Designing a minibinder against an M1 aminopeptidase domain

The target is a peptidase M1 membrane alanine aminopeptidase domain-containing protein from a Planctomycetaceae bacterium, possibly one domain of it: MDMFDSITYAKGGCVLHMLRGLLGEEGWWKGIRIYVAKHKFQVVETDDFRKAMEEATGKDLKWFFDQWLYKAGHPELKVRWHYEDADKTVRVKVEQTQKTNEQTPLFRLPTTLELTEAVGRSRVVPIVIDGTNQEFVIPAEIKPRMVQIDPNCWMVKELDFEKTAEENLFQLQHASCVICRVNAARAVRN

The starting design is a minibinder of 66 residues: SSESLEELARRRNFRMADDLAEKFKEIIEESDDEEEREEIRKQLRNLFREFLGFPEDVIDFFEERL

Folding the sequences together gives this model.
């Protein structure tokens, strides 16, 4: 079994990447500028960075920093989807399968679903994963060819997304993120 | 024949560090004072080192780029 060792290699990098995605480019760079301006020629503390980002965006970020900097482990996600033709919805079921304890929490994961109806026809839907078992119900007039979670691989995670061979082939050919294409290639070979 | 996930993630880390460094340079260059620019570099290097948990080779690459 191949461990996804890039989680270890990228956890820190992914934390800043996830924060940048959470805040958006404008909020992120505004926060960096506030941080630099307020702390020139000063000793800075861990909380100073969080406070700069909160000032820039008006968002409460203590949960994010507590979760990603002060807790251990990473999310382990089991995901599957189906199309319910009767009510024209995509239903995405997400389970957090990591063992939770004092050191490893149930994670809060703002992320996105991408529903692709055809090449060049995709829709991005924001979601928040924050429960052990969740179902996201997305209106969709046409059954998508592909559903992705975290399509640009911003989030630190292990992902078990059960897909058909046809879905994996489509993802291999058309996903924009190279890691997502490699994951599809591995799934096809298995 | 295919590249390992470890190597792909490593290259992603270097690409992310490079992208961040390029944009941090823009922030540094907004200052007219070289002493101030050097202090900003120091703070941004420290931020990257303290908050990113990148492997040391990625940190070294980032710091060298600033």
């Amino acid at each position: 079994m191949d461990m996804f060792d890039s989680i270890t290699y990228a956890k820190g990098g992914c934390v800043l990447h996830m924060l940048r995605g959470l805040l958006g480019e404008e909020g992120w760079w505004k926060g960096i500028r506030i941080y630099v301006a307020k702390h020139k020629f000063q000793v800075v503390e861990t909380d100073d960075f969080r406070k700069a980002m909160e000032e820039a965006t008006g968002k409460d970020l203590k949960w994010f920093f507590d979760q990603w900097l002060y807790k251990a482990g990473h999310p382990e996600l089991k995901v599957r989807w189906h199309y319910e033709d009767a009510d024209k919805t995509v239903r995405v079921k997400v389970e957090q399968t990591q063992k939770t304890n004092e050191q490893t929490p149930l994670f809060r994961l703002p992320t996105t679903l991408e529903l692709t109806e055809a090449v060049g026809r995709s829709r991005v839907v924001p979601i928040v994963i924050d429960g052990t078992n969740q179902e996201f119900v997305i209106p969709a007039e046409i059954k998508p060819r592909m559903v992705q979670i975290d399509p640009n691989c911003w989030m630190v995670k292990e992902l078990d997304f059960e897909k058909t061979a046809e879905e994996n082939l489509f993802q291999l050919q058309h996903a924009s993120c190279v890691i997502c294409r490699v994951n599809a290639a591995r799934a096809v070979r298995n | 024949s295919s590249e390992s996930l470890e190597e792909l993630a490593r290259r992603r880390n270097f690409r992310m560090a490079d992208d961040l460094a390029e944009k941090f340079k823009e922030i540094i260059e907004e200052s007219d004072d070289e002493e101030e620019r050097e202090e900003i570099r120091k703070q941004l290097r420290n931020l990257f080192r303290e908050f990113l948990g990148f492997p040391e080779d990625v940190i070294d690459f980032f710091e060298e780029r600033l």

The site is mostly helical. The binder's first helix runs past target Tyr9, Gly13, Arg20, Trp29 and Arg33, meeting a mixture of backbone, aromatic rings and positive charges. Its second helix covers target Tyr35, Val36, Phe49 and Leu69 and reaches a loop bearing Lys40 and Phe41.

All structures and outcomes here are computed: a prediction, not an assay, decides each verdict. Each trial is compared with its parent, the best design so far.

Trial 1 is E36D/Q43I. According to the prediction, this variant binds better than the parent. On the second helix, binder Gln43 hydrogen bonds to the backbone of target His39. Isoleucine gives up that bond but rests against target Tyr35, Val36, His39 and Lys40, suggesting that this patch suits a nonpolar side chain. Binder Asp36, though shorter than glutamate, keeps the salt bridge to target Lys40. Neither edit can be credited alone, and both are carried forward.

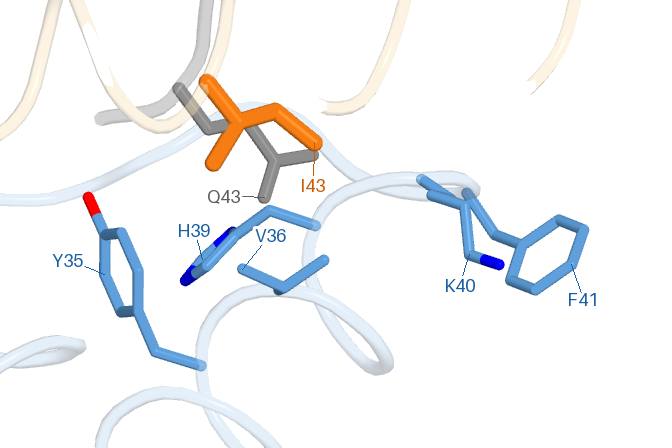
Q43I beside target Tyr35, Val36, His39 and Lys40, with the old side chain gray, the new one orange and target residues blue. Each close-up shows one of several predicted models, with close polar atoms joined by dashes; the description keeps to bonds found in a majority of the models.

Trial 2 alters the binder by S4D/E50M. Its predicted grip on the target is greatly loosened. Binder position 4, in the opening loop, makes no lasting contact either way, while position 50, on the second helix, goes from none to grazing target Tyr35. Elsewhere, binder Arg12 loses its hold on target Asn152 and Trp154. The contacts at the edited positions do not explain so large a loss. The parent stays.

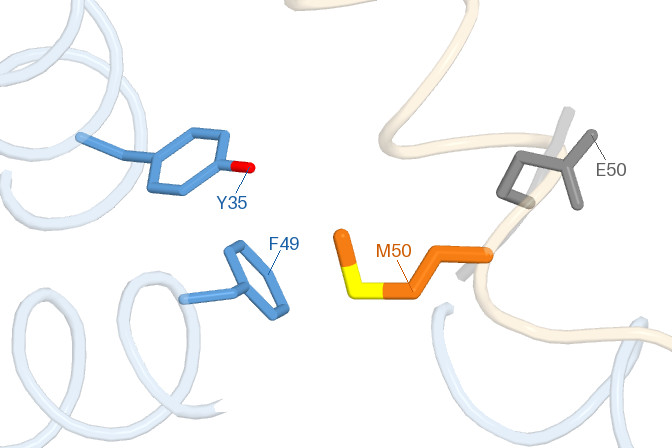
E50M with target Tyr35 and Phe49.

Trial 3 places R15E/G53K in the parent, which seems favorable to predicted binding. Binder position 15, on the first helix, stays off the target, and loop position 53 merely brushes target Ala10 instead of Gly12. The whole binder shifts, however. Its Leu5 leaves target Val182 and Arg186 for His74, and its Arg12 settles against target Gly13 and Cys14. The gain may come from this new seating, and both edits are kept.

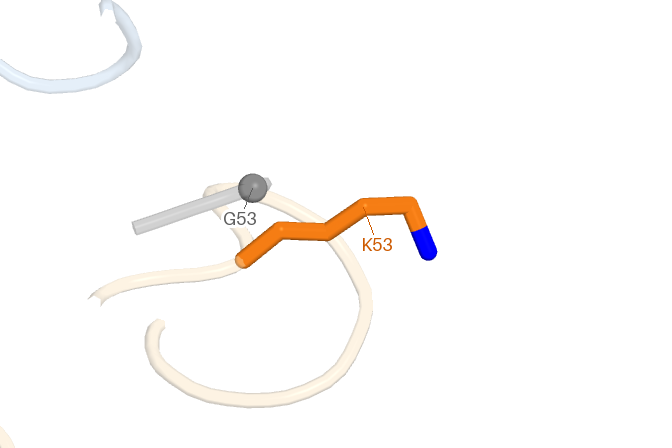
G53K, with the old binder laid onto the new pose and no target residue near enough to draw.

Trial 4 is S4D/F24L, and for this variant the computed strength of binding persists. Binder Ser4 only skims target Arg186, whereas Asp4 forms a salt bridge with it. On the first helix, the smaller Leu24 loses the contact that Phe24 makes with target Val36. The two effects may cancel, or both may be minor, and neither edit is kept. Tolerance of S4D here casts suspicion on E50M in trial 2, although the pose has since changed.

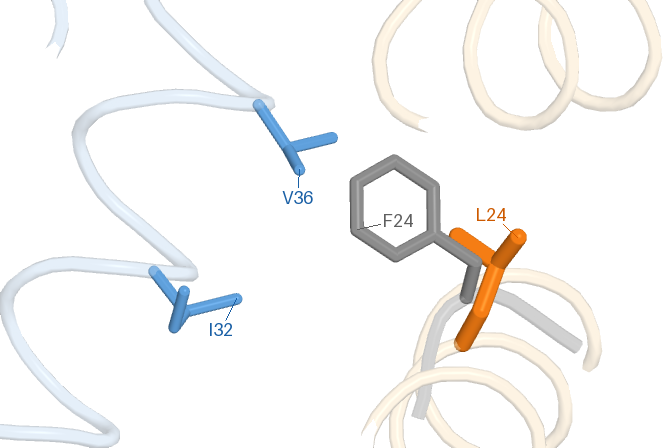
F24L with target Ile32 and Val36.

Trial 5 is K23R. In comparison to the parent, it shows no clear change in predicted affinity. Binder Lys23, on the first helix, lies against target Trp29, close to the like charge of Arg33. Arginine forms a salt bridge with target Glu25 and touches Trp28, Trp29 and Ile32. These richer contacts bring no evident benefit, so lysine stays.

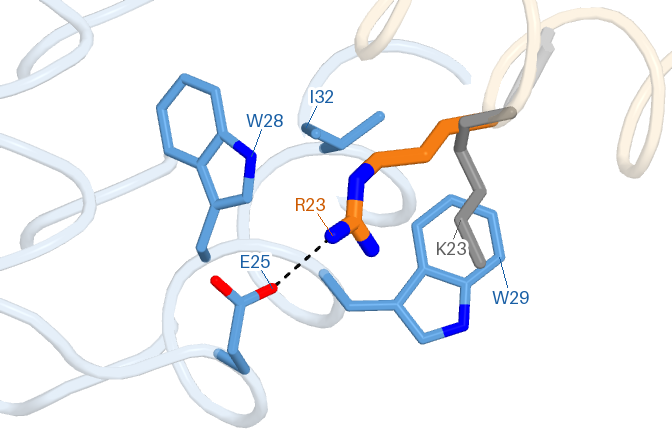
K23R with target Glu25, Trp28, Trp29 and Ile32.

Trial 6, the L20F/E39D change, seems to do little to modelled binding. On the first helix, binder Phe20 keeps leucine's contact with target Ile32 and adds Trp28. On the second, shortening Glu39 to aspartate removes both its packing against target Phe41 and its hydrogen bond to that residue's backbone. A gain may be offsetting a loss, and the parent is retained.

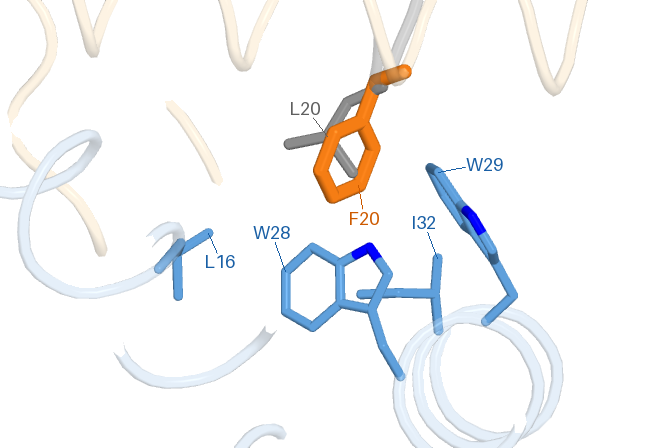
L20F with target Leu16, Trp28, Trp29 and Ile32.

Trial 7 is E35K/L47M. According to the prediction, it binds much as the parent does. Both positions are on the binder's second helix. Residue 35 leans on target Phe41 with either charge, perhaps because that contact uses the hydrocarbon stem of the side chain. Binder Met47 keeps leucine's contact with target Phe49 but not with Tyr35. Neither edit is adopted.

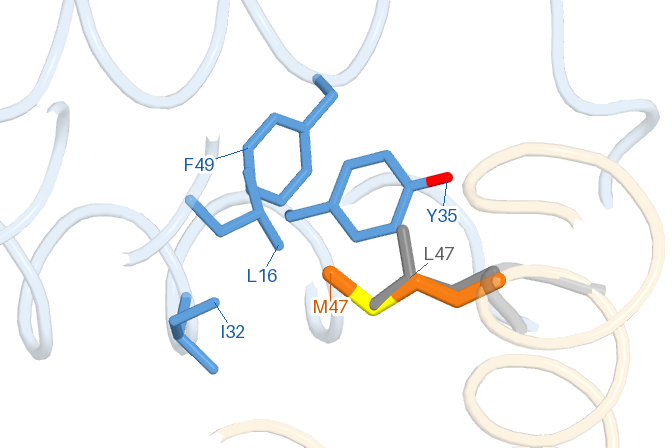
L47M with target Leu16, Ile32, Tyr35 and Phe49.

Trial 8 alters the first helix by A9F/I27F. The binder's computed grip stays about as it was. Where binder Ala9 touches target Tyr9, phenylalanine reaches Ala10, Lys11, Cys14 and Val156. Binder Phe27 adds target Ile32 to the existing contacts with Arg33 and Val36, while binder Ile40 loses target Val36. There appears to be room for both rings but no net reward, and they are left out.

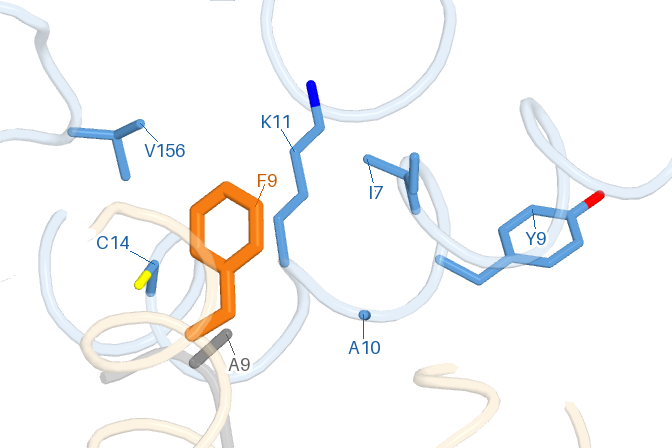
A9F with target Tyr9, Ala10, Lys11, Cys14 and Val156.

Trial 9 places F24L alone in the parent, where it seems inconsequential for predicted binding. Binder Leu24 scarcely reaches target Val36, on which the ring rests in the parent, while binder Leu20 picks up target Trp29. With the edit isolated, the ring looks dispensable, possibly because neighboring side chains adjust. Nothing is gained, so Phe24 remains.

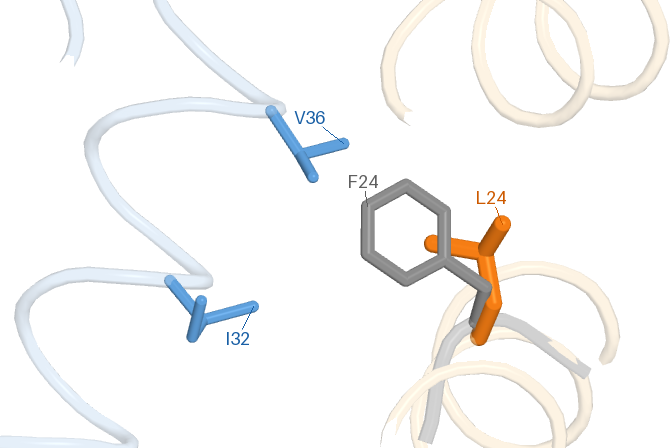
F24L with target Ile32 and Val36.

Trial 10 is L8F, and for this variant the predicted strength of binding grows. Binder Leu8, early in the first helix, makes only glancing contact with target Ile179. Phenylalanine lies against target Cys14 and Val156. The larger ring probably covers nonpolar surface that leucine leaves exposed, shielding it from water. As the only edit, L8F earns the credit, and it joins the parent.

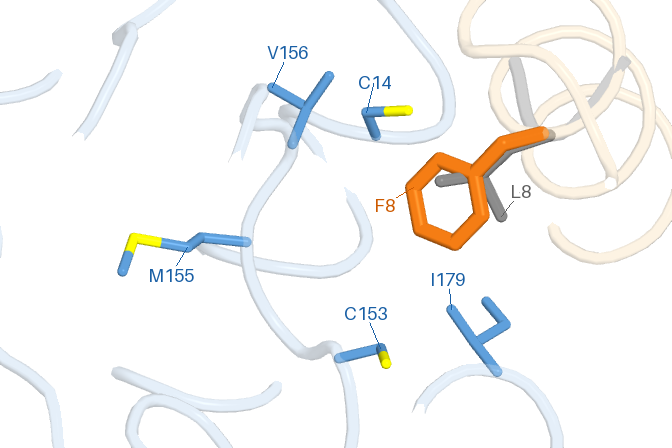
L8F with target Cys14, Cys153, Met155, Val156 and Ile179.

Trial 11 is E35D/F51H. In comparison to the parent, it shows a loss of predicted affinity. Binder Phe51, near the end of the second helix, nestles among target Leu16, Phe49 and Leu69. The smaller, more polar histidine leaves this hydrophobic cluster and only skims target Tyr35, Val44, Glu45 and Thr46. Binder Asp35 also keeps little of glutamate's contact with target Phe41. Losing the phenyl ring is the likelier cause, though it is not tested alone. Both edits are dropped.

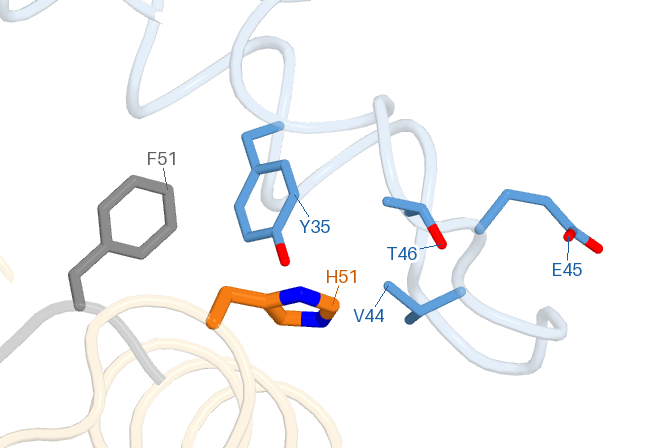
F51H with target Tyr35, Val44, Glu45 and Thr46, the old binder laid onto the new pose.

Trial 12, the I43V change, seems to do next to nothing to computed binding. Valine is one carbon smaller than isoleucine, yet it meets the same target residues, Tyr35, Val36 and Lys40. Either branched, nonpolar side chain appears adequate for this patch. The parent keeps Ile43.

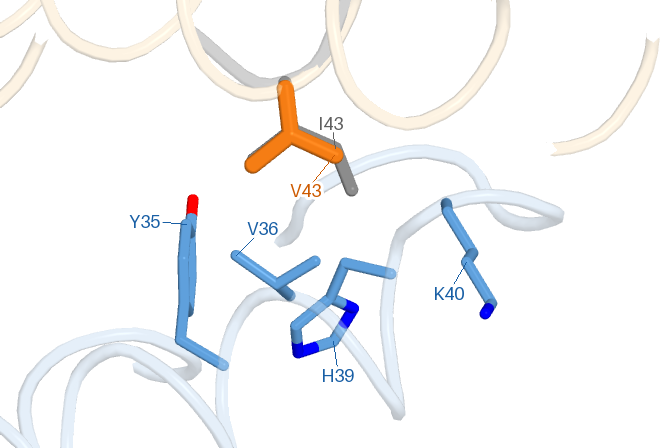
I43V with target Tyr35, Val36, His39 and Lys40.

Trial 13 is S2W/A9I. According to the prediction, it binds about as well as the parent. In the opening loop, binder Ser2 hydrogen bonds to target Arg186, and tryptophan trades that bond for contact with target Val182, Ala185 and Arg189. Binder Ile9 keeps alanine's contact with target Tyr9 and adds Cys14. As in trial 8, extra bulk is accommodated without net benefit, and the edits are set aside.

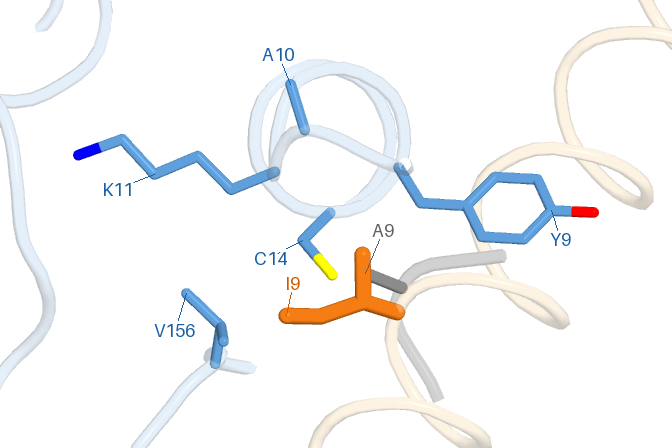
A9I with target Tyr9, Ala10, Lys11, Cys14 and Val156.

Trial 14 alters the binder by D19N/E30N. Its modelled grip is thereby loosened. Along the first helix, binder Asp19 forms a salt bridge with target Arg20, and binder Glu30 with target Arg33. Neutral Asn19 manages only a hydrogen bond to its arginine, and Asn30 loses touch with the target. The bridge from binder Glu26 to target Arg33 also goes. Charge pairing along this helix probably matters, although the two edits cannot be separated. The acids stay.

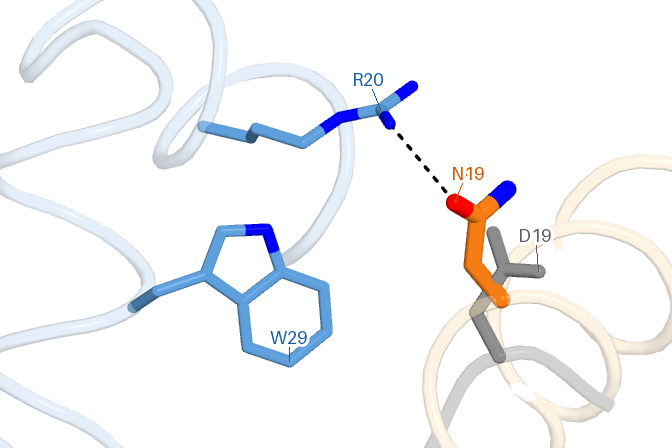
D19N with target Arg20 and Trp29.

Trial 15 places R11K/L20R in the first helix, which seems unfavorable to predicted binding. Binder position 11 loses only a faint contact with target Ile179. Binder Leu20 rests on target Trp29 and Ile32. Its replacement keeps Trp29 and pairs with target Glu25, but leaves Ile32 and brings a positive charge beside the target's own Arg20, which loses its salt bridge to binder Asp19. Repulsion and lost packing plausibly outweigh the new pairing, though R11K may contribute. Neither edit is kept.

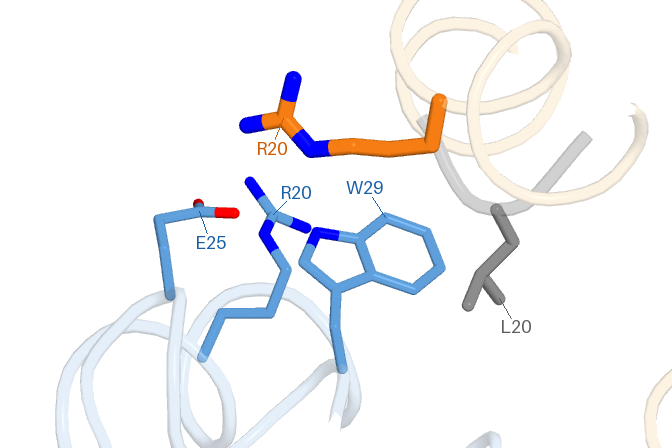
Binder L20R with target Arg20, Glu25 and Trp29, the old binder laid onto the new pose.

Trial 16 is N13E, and for this variant the predicted strength of binding shrinks sharply. Binder Asn13, on the first helix, hydrogen bonds to the backbone of target Ala10 and Gly13. Glutamate is longer, charged and unable to donate such bonds, and it hardly engages that stretch. Binder Phe8 also loses target Cys14 and Val156, and binder Leu5 loses Val156, suggesting that Asn13 anchors this end of the helix. The edit is discarded.

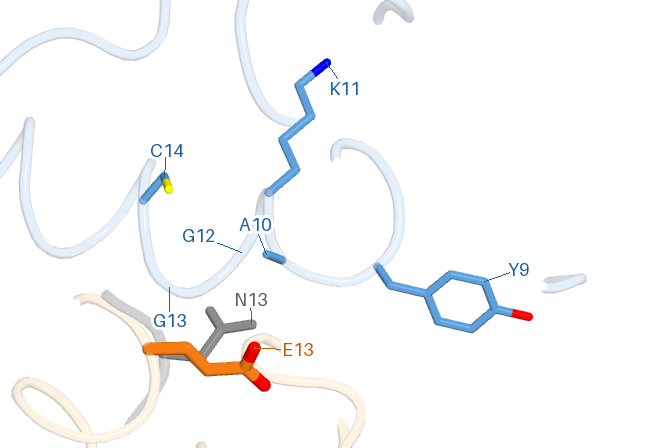
N13E with target Tyr9, Ala10, Gly13 and Cys14.

The best design overall comes from trial 10 and carries L8F/R15E/E36D/Q43I/G53K. Its interface is modelled with confidence, and it is predicted to bind far better than the start.

Its sequence is: SSESLEEFARRRNFEMADDLAEKFKEIIEESDDEEDREEIRKILRNLFREFLKFPEDVIDFFEERL

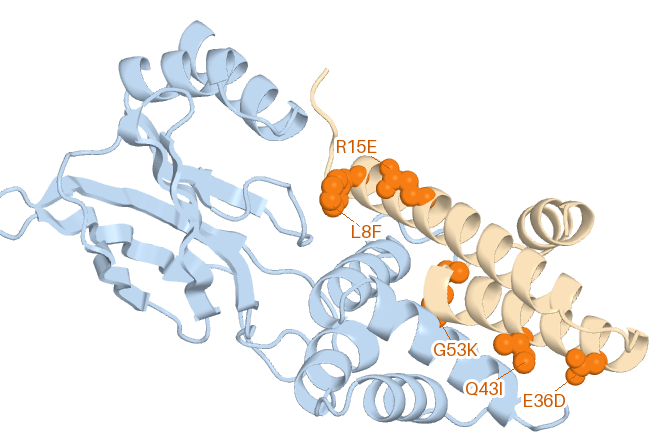
The final complex, with the target pale blue, the binder pale orange and the side chains that differ from the start as orange spheres.

For this target, the predictions favor two helices that combine nonpolar packing with well-placed polar groups. On the binder's first helix, they favor phenylalanine at position 8 against target Cys14 and Val156, asparagine at 13 to bond with the target backbone, a hydrophobic residue at 20 against target Ile32, and acids at 19 and 30 facing target Arg20 and Arg33. On the second, they favor an acid at 36 beside target Lys40, isoleucine or valine at 43 over target Tyr35 and Val36, and phenylalanine at 51 among target Leu16, Phe49 and Leu69. Binder Glu15 and Lys53 are favored as a pair, perhaps through their effect on the pose.

The predictions argue most directly against glutamate at binder position 13. On the less certain evidence of paired edits, they also disfavor arginine at 20, methionine at 50, histidine at 51 and neutralizing both 19 and 30. Larger side chains at binder positions 2, 9, 23 and 27 are tolerated, but their added contacts bring no predicted gain in the variants tried.